# Interface edits in an antibody Fv designed against a DUF3553 domain-containing protein

Target, a DUF3553 domain-containing protein from a Deltaproteobacteria bacterium: MKRRPSGTWAPLPPPRYQAWEEASRGADLSQPLPYRPGDSYQVGQVIEHPRFGVGIVQGRKGHVLYVVFPDDTRRLVTGREK

Starting Fv, with VH and VL each numbered sequentially: VH: EVQLVQSGPELKKPGASVKVSCKASGYTFLLFTINWVRQAPGQGLEWMGWILARTGETTYADDFKGRFVFSLDTSVSTAYLQISSLKAEDTAVYYCERNVSKNNWGQGTLVTVSS VL: DIQVTQSPSSLSASVGDRVTITCITSTDYYIKLNWYQQKPGKVPKLLISGISTLRPGVPSRFSGSGSGTDFTLTISSLQPEDVATYYCLQDPPEILTFGQGTKVEIK

Predicted complex (target, then binder):
Amino acid sequence: MKRRPSGTWAPLPPPRYQAWEEASRGADLSQPLPYRPGDSYQVGQVIEHPRFGVGIVQGRKGHVLYVVFPDDTRRLVTGREK
Amino acid sequence: EVQLVQSGPELKKPGASVKVSCKASGYTFLLFTINWVRQAPGQGLEWMGWILARTGETTYADDFKGRFVFSLDTSVSTAYLQISSLKAEDTAVYYCERNVSKNNWGQGTLVTVSS
Amino acid sequence: DIQVTQSPSSLSASVGDRVTITCITSTDYYIKLNWYQQKPGKVPKLLISGISTLRPGVPSRFSGSGSGTDFTLTISSLQPEDVATYYCLQDPPEILTFGQGTKVEIK
């Protein structure tokens, strides 16, 4: 949570993750990076998961990677950020 | 409308092979996996594994590593389950399905293995 | 190795009773958990996805809840058409695991 300048508490807005249709618009899906649980990824990278296929990285927090796929949004294991 | 239409029932003897087909329509076949699920008579549902249509990459549950082989013919949007060296315990209904969080199941294929 | 323990294996209840079915998973890693209804000779029907999301067309007497490793399907007022076998599905990204099933009957 982030304290407002006036001294009142307000929760930070939740992270906004794009739905597949929005995230894939304008994305180059032709050369996805292989997804591996020990690897690290950046927001906007296009990956290929052995179950879910082509997905687009939406965010990360610690060892959790948030990826949107055509039918699903998943939390996946990722390596540490450098 | 997403549809998965499976091949008809099979009656086989022990030691034979069977190939069950699952023809998909109403969606972009290459974007998704096909899961295979087994249900023996009077028993529960068992996840067998999946195949990713885009790459042909397979994942098998531990109990299904060996005699069970998933494959594809992407030109006709069809997934296959092949079972070799059939045993009586392979008698079951075999389902294909696309996405466990959506209601996209094939109608099931009964495979009966008896002497 | 991931395990799902579903209980009870069977139950009998009267029309109007509250029915509770439980699944306990062997891992507390962030997962999706689905609930299915299956009537004899029919394909499984998805009732609830993602722990608590009621699927379109499913009666509101069905609800799902839970967190960590303990998950529950509740039928608030059992109806005759709810006679079926119910399955949970643990859905982490790497594998899928069905519970053993719960057969629900009317007394």

All structures and binding effects described here are computed and await experimental confirmation.

## The VL CDR3 and VH CDR2 contacts

Round 1 combines VH L52S and T55N with VL D91Y and P93E, and computed binding goes down sharply. In the starting design, VL Asp91 forms salt bridges with target Arg51 and Arg74, and VL Pro93 rests against target Phe52 and Leu76. VH Leu52 covers target Pro50 and Gly53, while VH Thr55 only grazes target Glu48. The variant has no reliable placement, plausibly because it gives up both charge pairing and nonpolar contact.

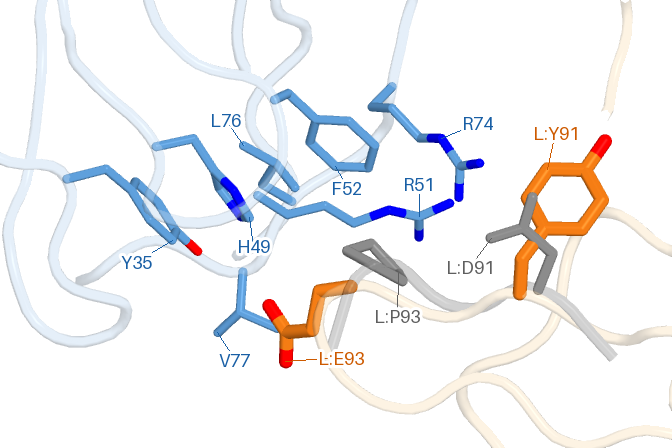
VL P93E and D91Y, overlaid on the earlier pose, with old side chains in gray, new ones in orange and target residues, including Arg51, Phe52 and Arg74, in blue. The close-ups each come from a single predicted structure, whose polar contacts are dashed; only those that persist from model to model count as bonds in the text.

Round 2 introduces VH R54Y and E57R with VL P92Q and P93Q, which are predicted to be severely damaging. Before these edits, VH Arg54 pairs with target Glu48, VH Glu57 lies against target Pro50, and the VL Pro92 backbone hydrogen-bonds to target Arg51. Losing the ion pair and both prolines could matter, but the new arrangement is too uncertain to interpret.

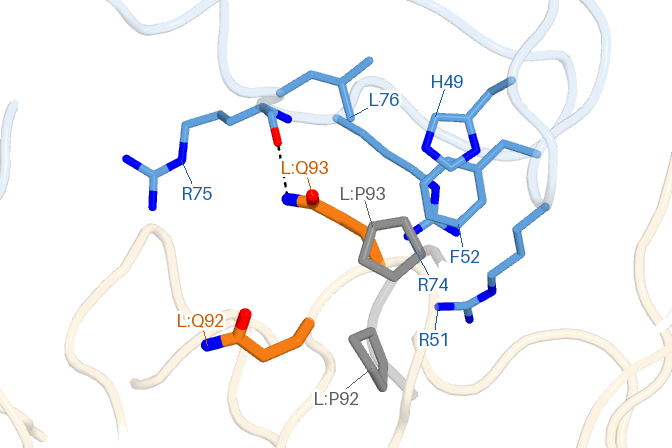
VL P93Q and P92Q beside target Arg51, Phe52 and Leu76.

In round 3, VH L31Y and R54Q with VL D91S and P93V yield what is expected to be a far weaker binder. VH Leu31 has only marginal contact with target Phe52, but the other edits remove the partners of target Glu48, Arg51 and Arg74, along with a proline ring. No dependable complex emerges, and the individual effects cannot be separated.

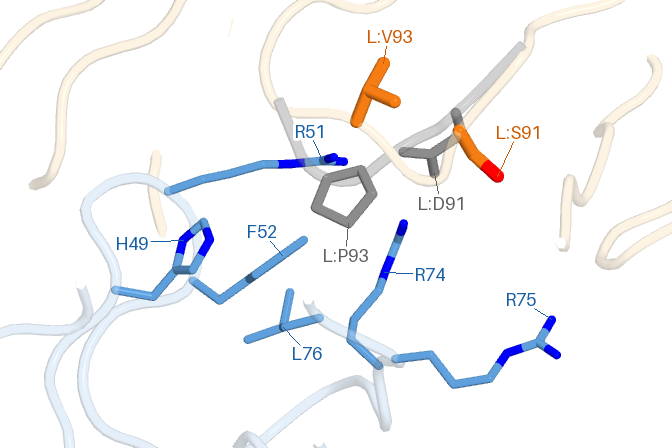
VL P93V and D91S, overlaid on the earlier pose, near target Arg51, Phe52 and Arg74.

Round 4 makes VL P93A alone, and the modelled interface deteriorates greatly. Proline sits against target Phe52 and Leu76, whereas the alanine variant cannot be placed with confidence. Since alanine is also nonpolar, the ring's shape or its restraint of the backbone is probably what matters.

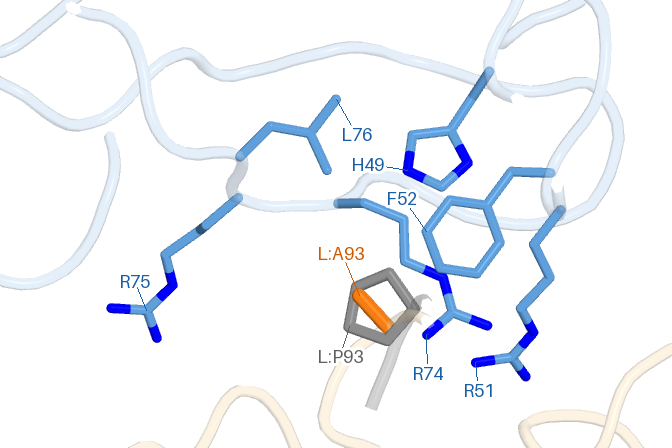
VL P93A with target Phe52, Leu76 and neighbouring residues.

Round 5 pairs VH T33S with L52Y and is predicted to improve binding. VH Thr33 merely leans on target Arg51, whereas serine hydrogen-bonds to its backbone. VH Tyr52 preserves leucine's contact with target Pro50 and Gly53 and also reaches target Glu48, adding packing and a hydrogen bond. Either edit may account for the gain, and both enter the current lead.

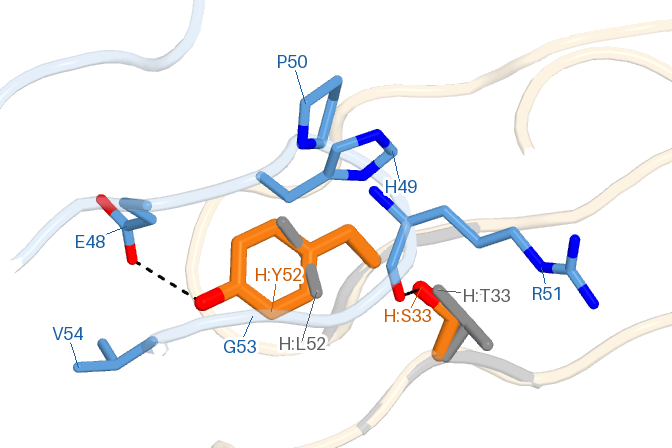
VH L52Y and T33S near target Glu48, Pro50 and Arg51, with the old binder overlaid on the new pose.

With VL L96A in round 6, computed binding goes down. Leucine lies against target Arg51, but alanine makes no lasting contact, presumably being too short. New packing between VH Trp50 and target Pro50 does not appear to compensate.

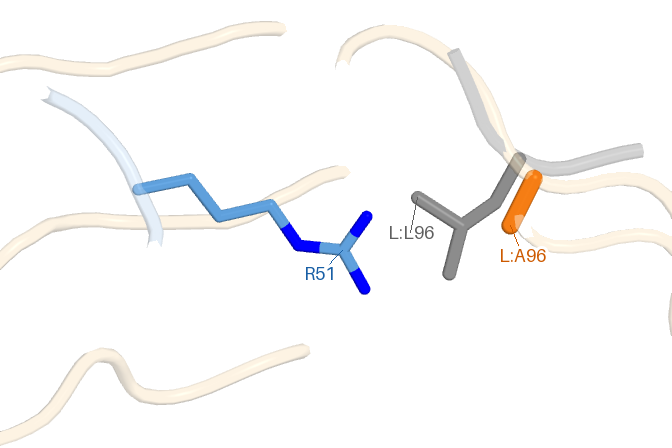
VL L96A and target Arg51.

VH R54I, in round 7, is predicted to impair binding greatly. The salt bridge to target Glu48 dwindles to a glancing contact, although VH Trp50 again gains packing against target Pro50. This isolated edit suggests that the carboxylate needs a long, positively charged partner.

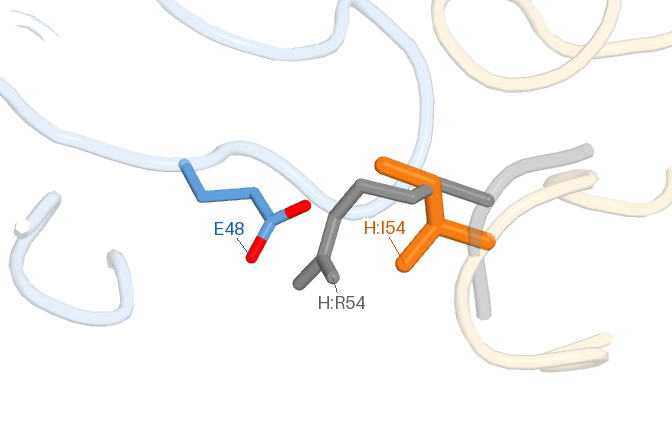
VH R54I and target Glu48.

Round 8 combines VH W50R with VL P92L, and the variant is expected to be a much weaker binder. In the current lead, VH Trp50 hydrogen-bonds to the backbone of target Pro50 and flanks target Arg51, which also bonds to the VL Pro92 backbone. The variant's position is unresolved, but repulsion between arginines and a looser VL loop are both possible causes.

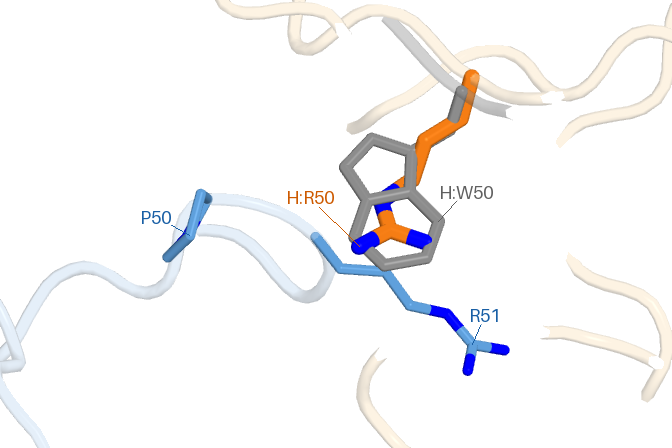
VH W50R beside target Pro50 and Arg51.

## VL CDR1 and the CDR3 loops

In round 9, VL Y30L is predicted to be advantageous. Tyrosine packs against target Arg75, while leucine contacts target Val64 and Leu76 as well, suggesting that a branched aliphatic side chain fits this nonpolar patch better. VH Glu57 also regains contact with target Pro50. The edit joins the current lead.

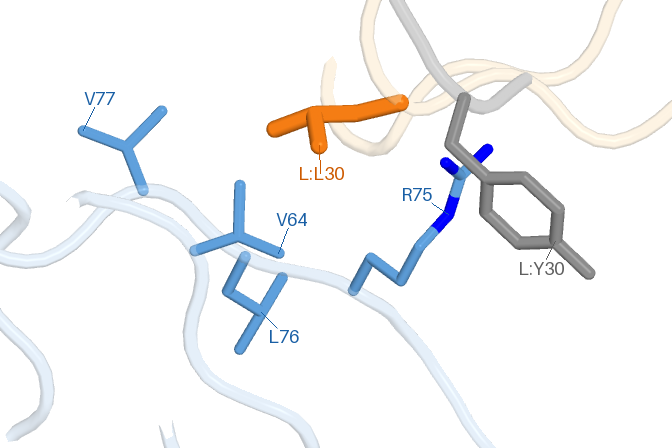
VL Y30L among target Val64, Arg75, Leu76 and Val77.

Round 10 brings VH N99D and N103G, which leave computed binding about level. VH Asn99 only brushes target Asp71 and Asp72, whereas aspartate forms a salt bridge with target Arg51. VH position 103 has no persistent contact in either form, and VL Leu30 loses its packing against target Val64. That loss, or the cost of desolvating the charges, may offset the new pair. Neither edit is adopted in this round.

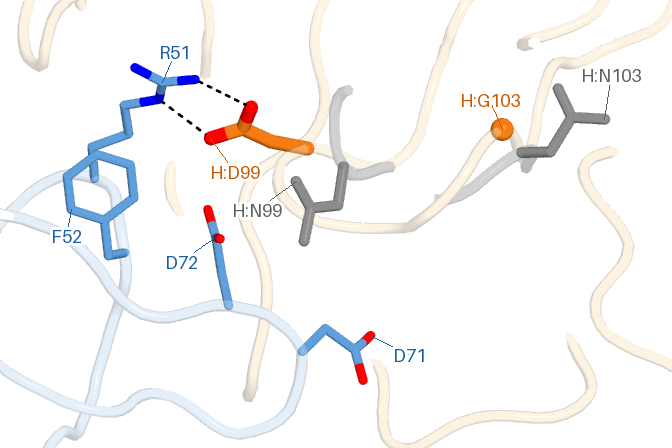
VH N99D and N103G with target Arg51, Asp71 and Asp72.

After VH S101A and VL P93Y in round 11, the modelled interface deteriorates sharply. VH Ser101 only skims target Asp71 and Asp72, whereas VL Pro93 contacts target Phe52 and Leu76 and bonds through its backbone to target Arg51. The variant lacks a trustworthy binding geometry, and round 4 makes loss of the proline the likelier cause.

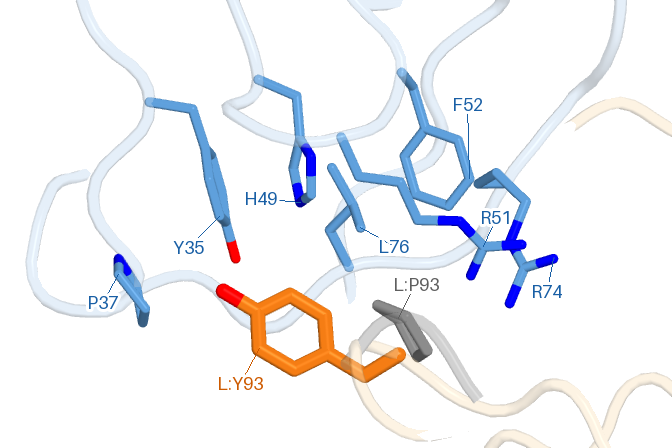
VL P93Y, overlaid on the earlier pose, near target Arg51, Phe52 and Leu76.

Round 12 combines VH N99D, V100G and N103D with VL Y29D, and computed binding goes up. VH Asp99 again pairs with target Arg51, while VH position 100 trades a faint contact with that arginine for one with target Asp71. VH Asp103 has no stable partner, and VL Asp29 gives up tyrosine's packing against target Val77. Because the same salt bridge brings no net gain in round 10, the contacts alone do not explain the improvement. All four edits are carried forward.

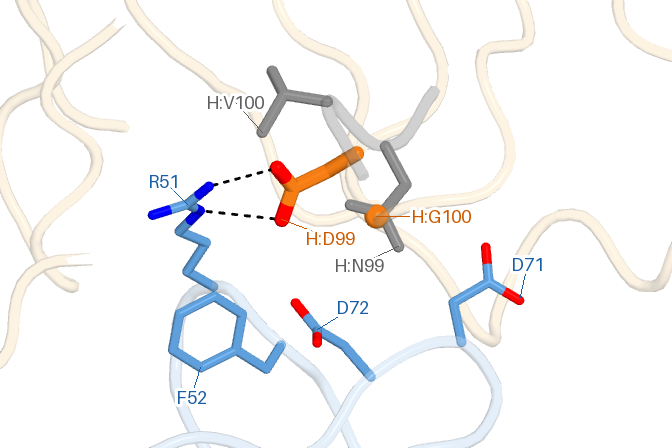
VH N99D and V100G near target Arg51, Asp71 and Asp72.

## Around the target's acidic residues

VH S33A and Y52W, in round 13, are predicted to be strongly damaging. Alanine lacks the hydroxyl that bonds to the backbone of target Arg51 and scarcely reaches that residue. Tryptophan keeps a hydrogen bond to target Glu48 and contact with target Pro50 and Gly53, but shifts packing from Glu48 to Phe52. VL Lys32 also loses packing against target Asp72. The missing hydroxyl, the bulkier ring or both may be responsible.

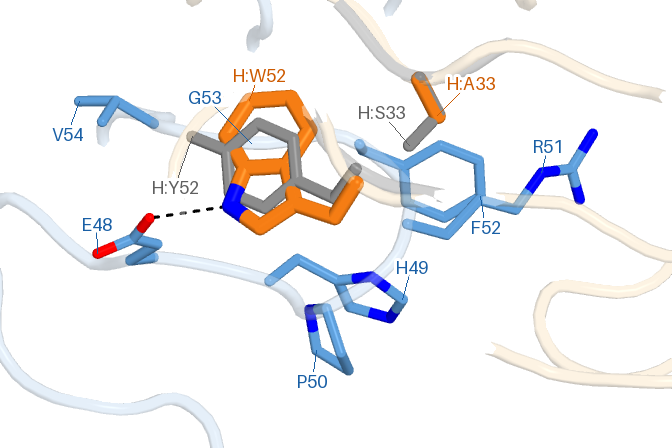
VH Y52W and S33A near target Glu48, Arg51 and Phe52, with the old binder overlaid on the new pose.

Round 14 pairs VH R54Y with VL K32H and is predicted to impair binding severely. Tyrosine hardly reaches target Glu48, so that salt bridge disappears. Histidine still lies against target Arg74, but replaces lysine's salt bridge to target Asp72 with a hydrogen bond and loses the bond to the target Thr73 backbone. VH Glu57 also loses its packing against target Pro50. Given round 7, the missing arginine could suffice, leaving the histidine's effect uncertain.

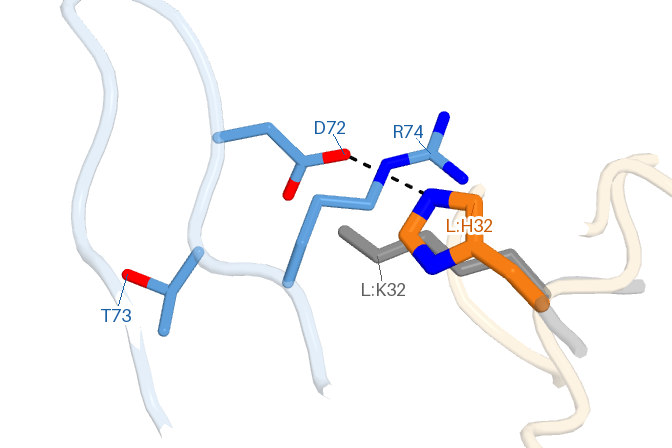
VL K32H beside target Asp72, Thr73 and Arg74.

With VH L31M, E57K, S101T and K102S in round 15, the modelled interface improves. VH Thr101 retains serine's hydrogen bond to the target Asp71 backbone, and its own backbone now bonds to that residue's backbone and side chain. VH Ser102 replaces lysine's packing against the same aspartate with hydrogen bonds. VH Met31 settles against target Pro70, where leucine only grazes target Phe52 and Gly53, and VH position 57 keeps its contact with target Pro50 despite the charge reversal.

These gains plausibly outweigh the packing lost between VL Lys32 and target Asp72 and between VL Pro93 and target Leu76, although no single edit can be credited. All four pass into the current lead.

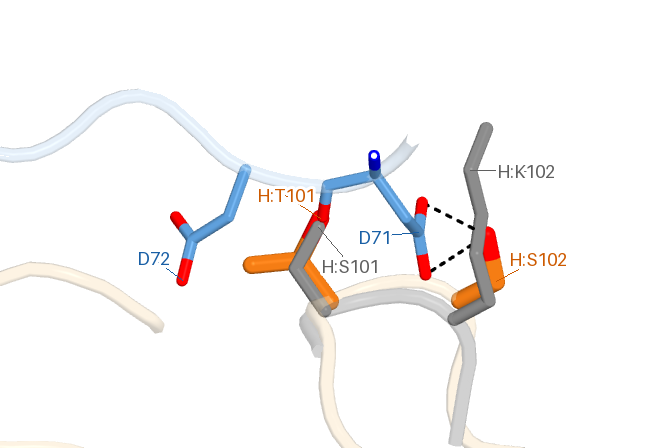
VH S101T and K102S beside target Asp71 and Asp72.

In round 16, VH M31I is predicted to be tolerated, with essentially no change. Both side chains rest on target Pro70, suggesting that either nonpolar shape serves here. The current lead keeps methionine.

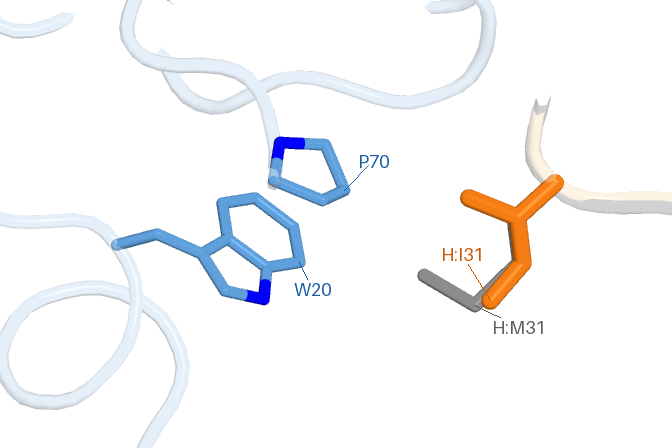
VH M31I with target Trp20 and Pro70.

## The interface as a whole

The best design overall comes from round 15 and is expected to be a far stronger binder than the starting Fv: VH: EVQLVQSGPELKKPGASVKVSCKASGYTFLMFSINWVRQAPGQGLEWMGWIYARTGKTTYADDFKGRFVFSLDTSVSTAYLQISSLKAEDTAVYYCERDGTSDNWGQGTLVTVSS VL: DIQVTQSPSSLSASVGDRVTITCITSTDDLIKLNWYQQKPGKVPKLLISGISTLRPGVPSRFSGSGSGTDFTLTISSLQPEDVATYYCLQDPPEILTFGQGTKVEIK

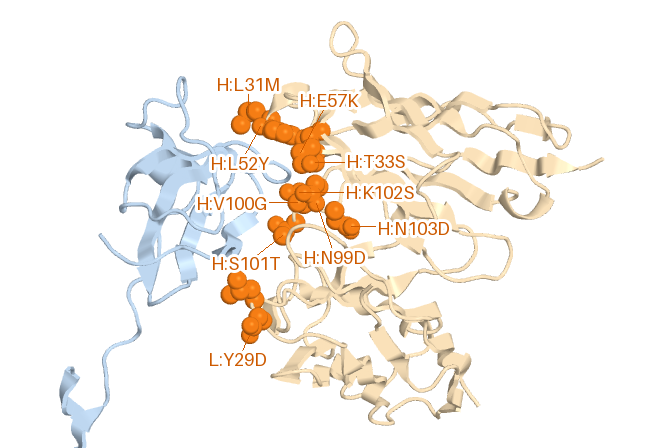
The final complex, with the target in pale blue, the binder in pale orange and side chains that differ from the start as orange spheres.

The predictions favor a binder that complements the target's charges. VH Arg54 pairs with target Glu48, VH Arg98 with target Asp71 and VL Lys32 with target Asp72, while VL Asp91 engages target Arg51 and Arg74. Of these, only VH Arg54 is tested alone. Target Arg51 is a focal point, also met by VH Asp99, flanked by VH Trp50 and VL Leu96, and bonded to the backbone of VL Pro92 and Pro93.

Around this core, the models prefer proline at VL 93 against target Phe52 and leucine at VL 30 against target Val64 and Leu76. Grouped edits also support serine at VH 33, tyrosine at VH 52 and small hydroxyl-bearing residues at VH 101 and 102 beside target Asp71. VH 31 accepts methionine or isoleucine. The edits to avoid, as far as these predictions show, are replacing VL Pro93, removing the charge at VH 54, shortening VL Leu96 and combining alanine at VH 33 with tryptophan at VH 52.